Fitting a helical minibinder to bacterial 3-dehydroquinate dehydratase

A surface that mixes exposed hydrophobic groups with charged ones poses a double problem: a binder must cover the former without depriving the latter of polar partners. This site on a bacterial 3-dehydroquinate dehydratase presented such a mixture, with aromatic and aliphatic side chains lying among lysines and a glutamate. Nothing was tested at the bench, and all structures and binding outcomes below were computed.

The target sequence was: MKILVIHGPNLPLLGKVSVATGTRLTLDKLNKTLRREAQVAGVELKIYQFYDEARILKAISRNRNEVSGILICPGALARSAAGLRELLGILKIPVVEVCIEEFPFSVETFEQSVLKDVVVARFMGSGAGPFLMGLNALLKQHYFQNKKNIF

The 72-residue starting binder was: SKKEILEELDEILYEIFEAMVKSLAKIFKKLPGKELTEEEKKEFQSKAFDIAMGIYKKLREEVLAEARRQLQ

In silico complex, binder last:
């Protein structure tokens, strides 16, 4: 199983915003945590970080036939990413949207996301938490969509 | 090759995971003593998956670590 992980704008500054909450979680440390969690589950991750929507669209399009799920933290793009919303609606790949609450205005932006109707789940929380919840949700979605009812 | 052996072990470990999901689902089907609604089936399948995944991750980590020690 292969999952595409997309980080939007300002995620490289995670280390800066996480200090205020008493942690030193950087984007690199977050990605290492995600790769370890995927490794113990036998899952491959492709991780990208982009500031602009166009590069996110290209990465999703280029990987559309390889990946079984998308874990996306759109960050500041959540309210304005109409092109991303359209693409995710076209592809029908299971998508989980996540929000790291340490970023300023992130809760409000997440609640106003244009992606709400093209994702299968949405998680908000501190640090790596929402990503780990999203990874598990994608694994579970993939397992049951590829199996007949086990009852 | 070392790579081929580890890939074969990963396939076997995933089969164990699938067997755990199926066996747990059988257990959960019997507990209510009645026919399950579609919502109850989804809930029990989700619980079976979560339990099996937790065991599978631990099992996979230990088996692959041992395999790498023996193949070094």
């Amino acid at each position: 199983m292969k999952i595409l992980v997309i980080h939007g704008p300002n995620l490289p500054l995670l280390g800066k915003v996480s200090v205020a909450t008493g942690t030193r979680l950087t984007l690199d440390k977050l990605n290492k945590t995600l790769r370890r969690e995927a490794q113990v589950a036998g899952v491959e991750l492709k991780i990208y970080q982009f500031y602009d929507e166009a590069r996110i669209l290209k990465a999703i399009s280029r990987n559309r036939n390889e990946v079984s799920g998308i874990l996306i933290c759109p960050g500041a793009l959540a309210r304005s990413a109409a092109g991303l919303r359209e693409l995710l609606g076209i592809l029908k790949i299971p998508v989980v949207e996540v929000c790291i609450e340490e970023f300023p205005f992130s809760v409000e932006t997440f609640e106003q996301s244009v992606l709400k109707d093209v994702v299968v789940a949405r998680f908000m929380g501190s640090g790596a938490g929402p990503f780990l919840m999203g990874l598990n949700a994608l694994l579970k979605q993939h397992y049951f969509q590829n199996k007949k009812n086990i009852f | 090759s070392k790579k081929e052996i580890l890939e074969e072990l990963d396939e076997i470990l995933y089969e164990i995971f699938e067997a755990m999901v199926k066996s747990l689902a059988k257990i959960f089907k019997k507990l209510p003593g009645k026919e399950l609604t579609e919502e109850e089936k989804k809930e029990f399948q989700s619980k079976a998956f979560d339990i099996a995944m937790g065991i599978y991750k631990k099992l996979r980590e230990e088996v692959l670590a041992e395999a790498r020690r023996q193949l070094q």

The binder's first helix lay against target residues from Y143 to F151, while its second ran from target F151 past K140 to the stretch from E37 to G42. Each step made substitutions in the reference, meaning the best design up to that point, and was judged against it.

Step 1 combined E18R/Y56F. Binder E18 had formed a salt bridge with target K147, and binder Y56 had rested on target A41. The variant came out behind in the prediction and could not be placed reliably on the target. Repulsion between arginine and lysine was a plausible cause, although the loss of the tyrosine hydroxyl may have contributed.

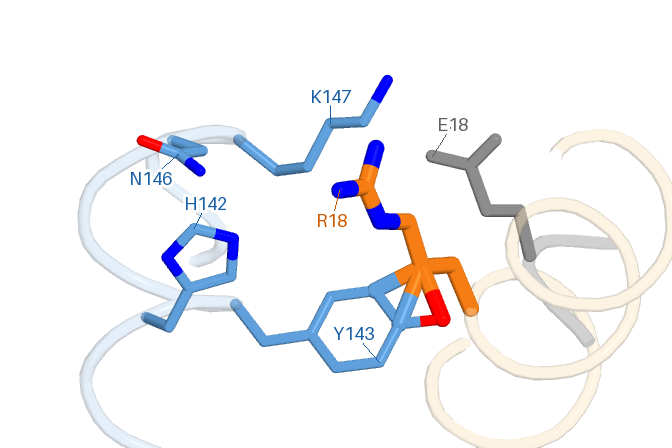
E18R near target Y143 and K147, with the old side chain in gray, the new one in orange and target residues in blue. In every panel, a dashed line is a polar contact in that particular model; a bond that most other predictions lack is treated as absent in the text.

In step 2, V21F enlarged a first-helix valine that lay against target Y143. Predicted affinity decreased, and the binding geometry became uncertain. A phenyl ring may have needed more room than this position offered.

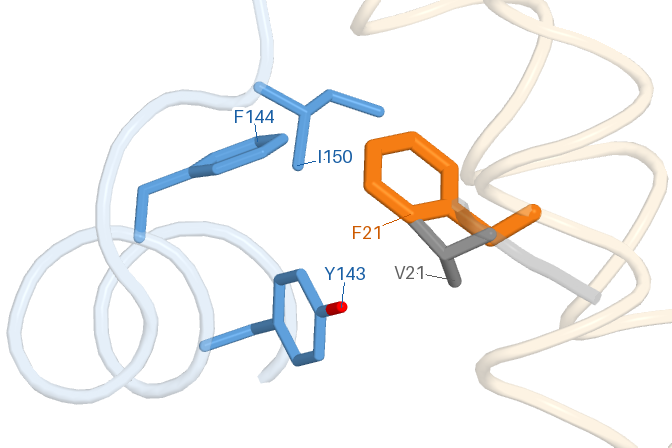
V21F beside target Y143, F144 and I150.

Step 3 made S46I/M53V in the second helix. Binder S46 had hydrogen-bonded to target K140, while binder M53 had grazed target A41, N136 and L139. The predicted effect was negative. No dependable arrangement emerged; isoleucine's lack of a hydroxyl offered one explanation, but the two substitutions could not be separated.

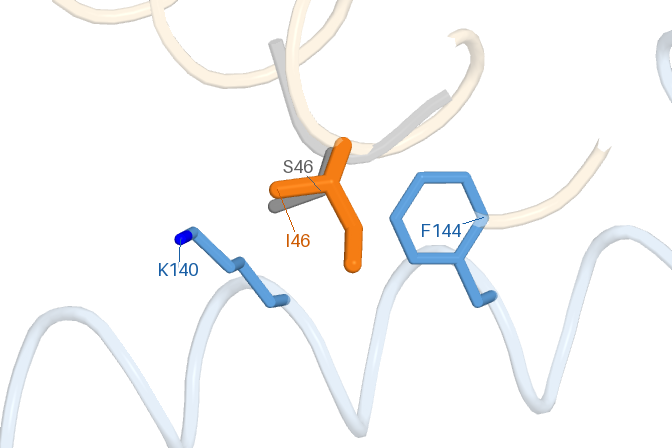
S46I with target K140 and F144.

Step 4, F44Y/E61V, altered a second-helix phenylalanine that sat against target F151 and a glutamate that only brushed target V40. The modelled interface improved, and this variant became the reference. Binder Y44 made only marginal contact with target F151, whereas binder V61 settled against target V40. The new hydrophobic pairing seemed a likely benefit, though neither substitution was tried alone.

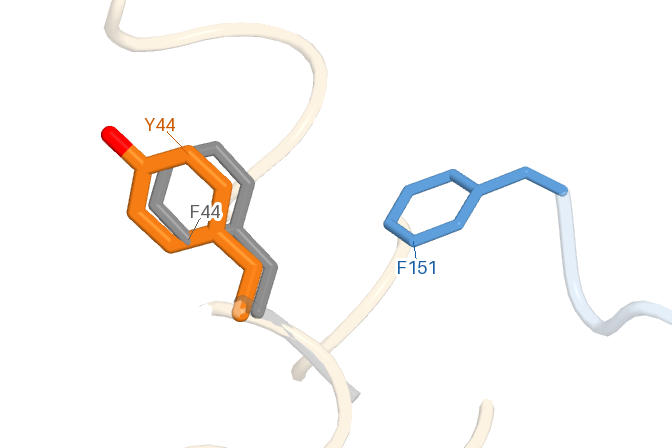
F44Y next to target F151.

Step 5 introduced K41H/M53S. In the second helix, K41 had leaned on target F151, and M53 had lightly touched target A41, N136 and L139. This variant was predicted to bind far worse and had no well-defined position on the target. Shortening both side chains may have removed useful nonpolar surface.

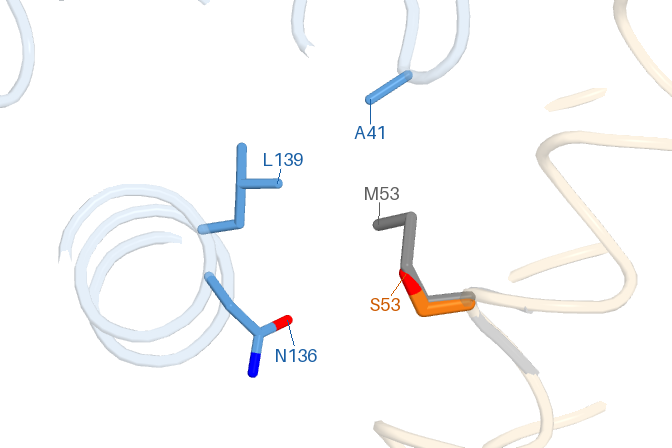
M53S among target A41, N136 and L139.

Step 6 paired A25I/Q45G, one in each helix. Both old residues had contacted target I150 and F151, and the glutamine had also reached target F144. The pair came out ahead in the prediction and was carried forward. Binder I25 kept the alanine's partners, while binder G45 only skimmed target F144 and F151. The larger hydrophobe may have covered the target's terminal loop better as glycine made room for it, but their shares were unresolved.

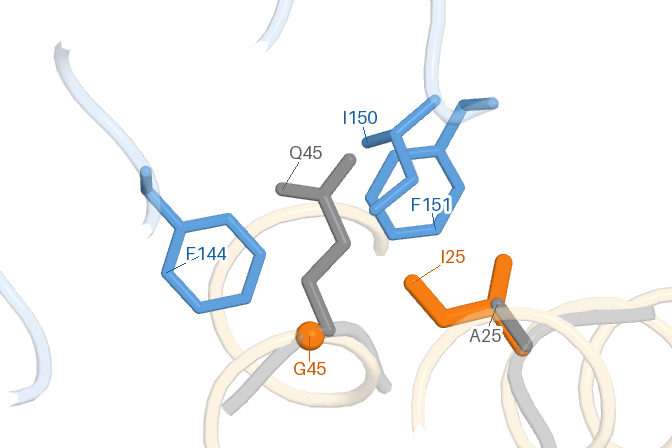
Q45G and A25I around target F144, I150 and F151.

In step 7, K41E/F49L changed the lysine beside target F151 and a second-helix phenylalanine nestled among target L139, K140, Y143 and F144. Predicted affinity decreased sharply, leaving no trustworthy model of the contacts. Leucine probably filled the ring's space poorly, and the charge reversal may have added a penalty.

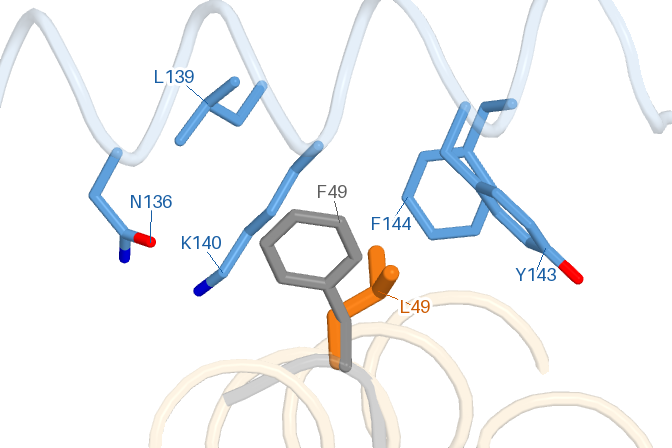
F49L among target L139, K140, Y143 and F144.

Step 8 made G45F/R60V. Binder G45 had lain just within reach of target F144 and F151, and binder R60 had hydrogen-bonded to the backbone of target Q39. The modelled interface deteriorated greatly. The new phenylalanine met both target rings and the valine met target V40, but the hydrogen bond disappeared. Binder K29, S46 and K57 also lost their packing against target F151, K140 and A41, respectively. Added bulk, a missing anchor or both may have shifted the binder.

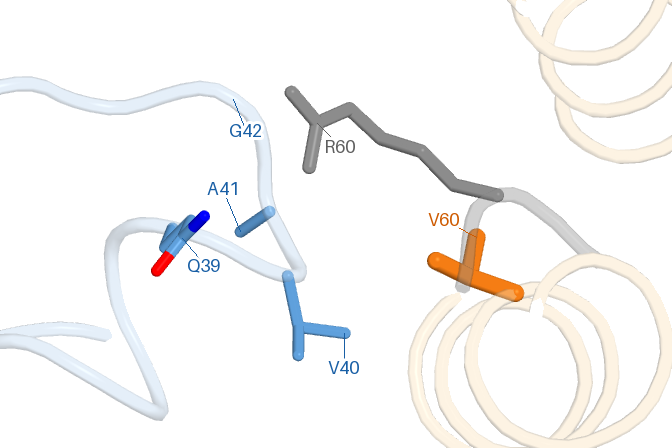
R60V alongside target Q39, V40, A41 and G42.

Step 9 tested F49N alone, replacing the ring that contacted target L139, K140, Y143 and F144. The predicted effect was strongly negative, and the complex was poorly defined. This isolated the importance of binder F49: a small polar amide presumably could not replace its broad hydrophobic face.

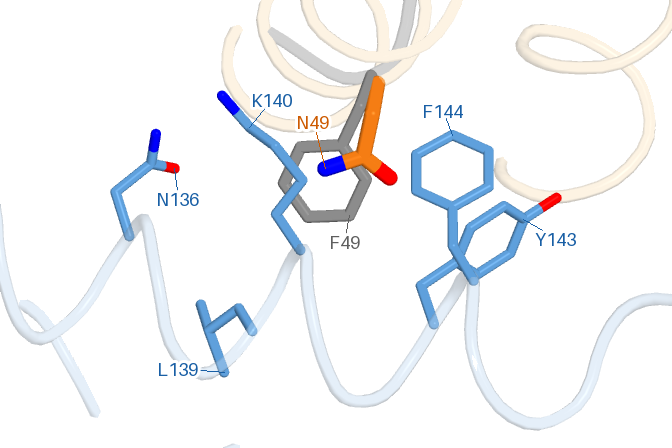
F49N, laid onto the earlier design's pose, with target L139, K140, Y143 and F144.

Step 10, R69K, exchanged basic residues near the binder's C terminus, where the arginine had no persistent target partner. Predicted affinity was essentially unchanged, so the reference stood. The lysine likewise found no lasting contact, consistent with a position outside the interface.

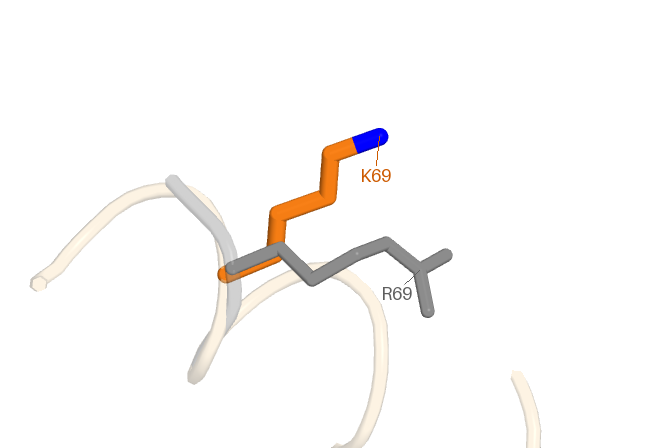
R69K, with no target residue near enough to be drawn.

In step 11, L36V shortened a residue in the binder's connecting loop that touched target F151. The variant came out about level in the prediction and was not kept. Valine did not maintain the contact, which suggested that it had contributed little.

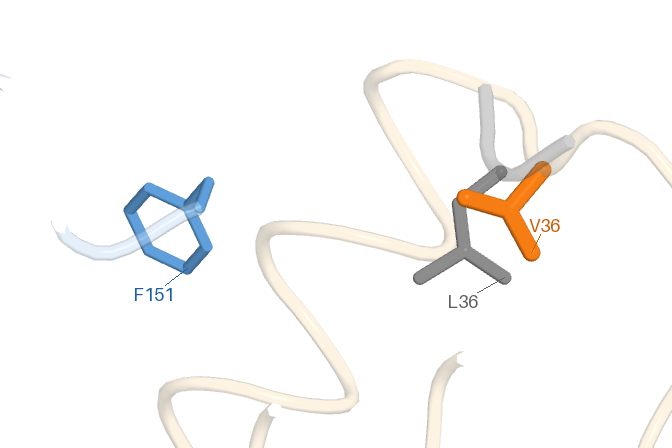
L36V near target F151.

Step 12 made V21W at the valine adjoining target Y143. The design fell far behind in the prediction, with no reliable placement. Together with V21F, this suggested a tight space in which larger rings were increasingly hard to accommodate.

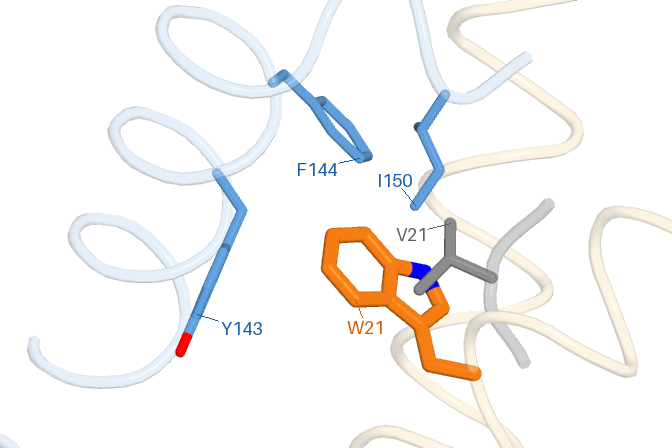
V21W beside target Y143, F144 and I150.

Step 13, F17I/F49I, replaced the first-helix ring resting on target Y143 and the second-helix ring amid target L139, K140, Y143 and F144. Binding was predicted to be much worse, and the new contacts could not be established. The effect of F17I remained unknown, but isoleucine, like leucine, may have lacked the flat shape suited to binder position 49.

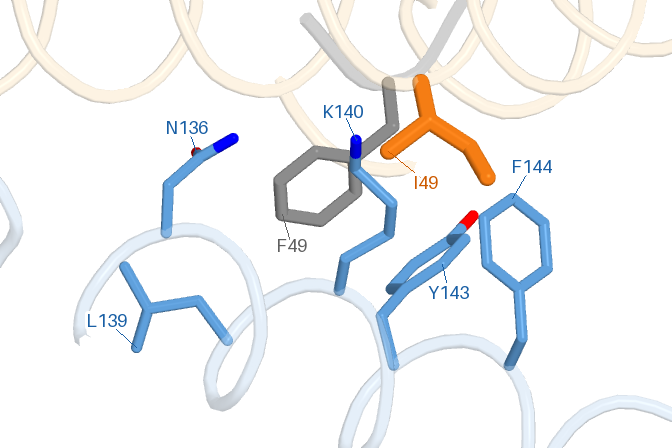
F49I, superimposed on the earlier design's pose, with target L139, K140, Y143 and F144.

Step 14 combined K29M/L36Y. Both old residues had touched target F151, and the first-helix lysine had also hydrogen-bonded to its backbone. The predicted effect was roughly neutral, and the reference was retained. Methionine preserved the packing without the hydrogen bond, while tyrosine made no stable contact. This edge of the interface appeared tolerant.

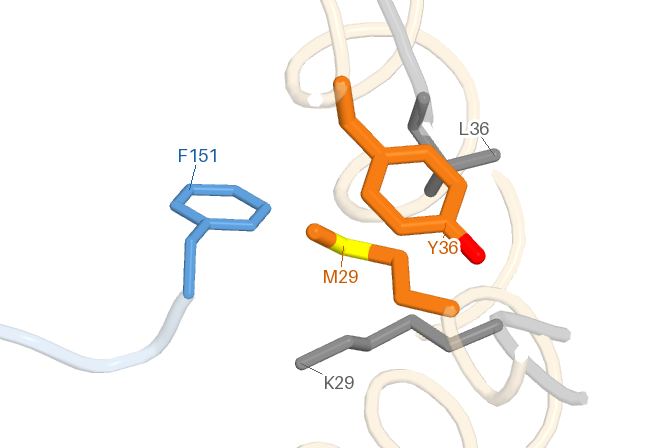
K29M and L36Y around target F151.

Step 15 swapped basic residues with K57R/R60K. Binder K57 had formed a salt bridge with target E37 and lain across V40 and A41; binder R60 had bonded to the backbone of target Q39. The modelled interface deteriorated. The new arginine kept the salt bridge and added a hydrogen bond to the backbone of target E37, while the new lysine bonded to the backbone of target V40 instead of Q39. Binder M53 gained packing against target A41, but binder L36 and V61 lost theirs against target F151 and V40. With charge conserved, side-chain reach and shape probably made the difference.

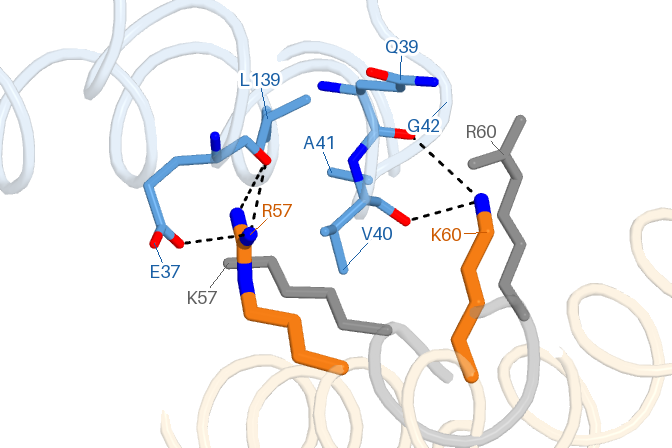
K57R and R60K with target E37, Q39, V40 and A41.

In step 16, E18M replaced the glutamate that lay against target Y143 and paired with target K147. The variant was predicted to bind worse. Methionine still touched the tyrosine and made a backbone hydrogen bond to it, but the salt bridge was gone, suggesting that the negative charge mattered.

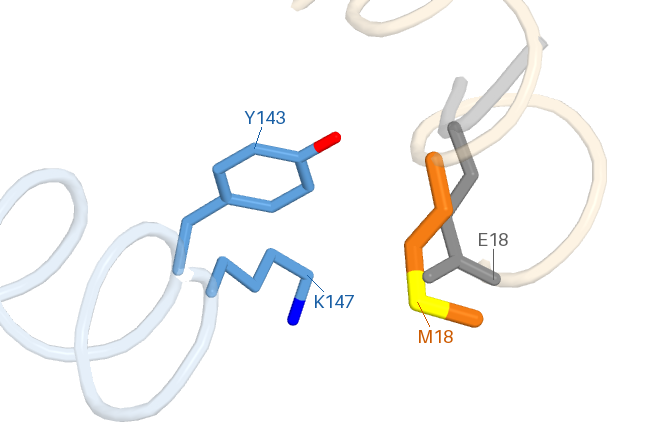
E18M with target Y143 and K147.

In step 17, E18D shortened the same glutamate beside target Y143 and K147. Predicted affinity increased, and the variant became the reference. Aspartate kept both the packing and the salt bridge and added a hydrogen bond to target Y143, although binder K29 lost its packing against target F151. The shorter side chain apparently positioned the carboxylate better, a group that neither arginine nor methionine could supply.

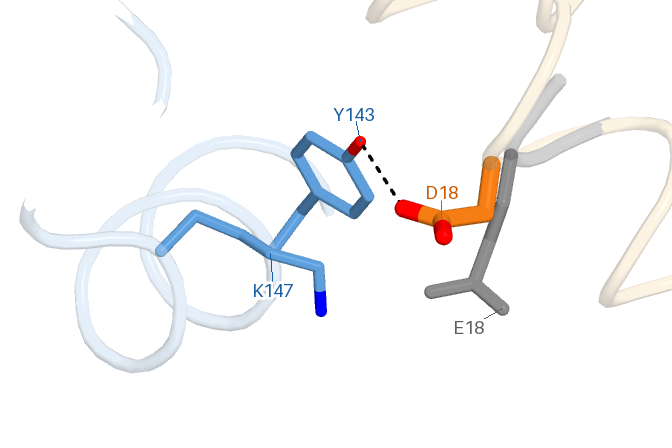
E18D with target Y143 and K147.

The best design of the series carried E18D/A25I/F44Y/Q45G/E61V. It was predicted to bind far better than the start, and its interface was modelled with confidence.

Its sequence was: SKKEILEELDEILYEIFDAMVKSLIKIFKKLPGKELTEEEKKEYGSKAFDIAMGIYKKLRVEVLAEARRQLQ

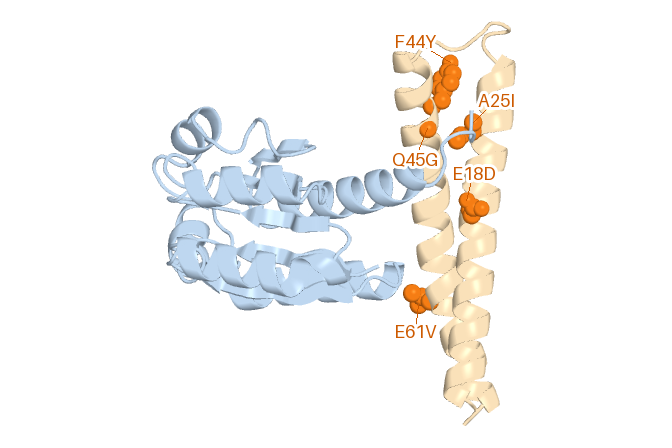
The whole final complex, with the target in pale blue, the binder in pale orange and side chains that differ from the start as orange spheres.

The predictions favored a binder built around F49, its ring set among target L139, K140, Y143 and F144, with binder F17 and a compact V21 also meeting the tyrosine. Nearby, they favored an acid at binder position 18, preferably aspartate, to engage target Y143 and K147. Binder I25 with G45 suited the region around target I150 and F151, and binder Y44 with V61 was also preferred, although each combination was supported only as a pair.

The favored design also kept binder K41 against target F151 and Y56 against target A41. Its polar contacts joined binder S46 and D50 to target K140, binder K57 to target E37, and binder R60 to the backbone of target Q39, though none of these was varied alone. Binder positions 29, 36 and 69 tolerated the substitutions tried. The predictions argued against replacing F49, putting large rings at position 21, removing the negative charge at position 18, or treating lysine and arginine as interchangeable at positions 57 and 60.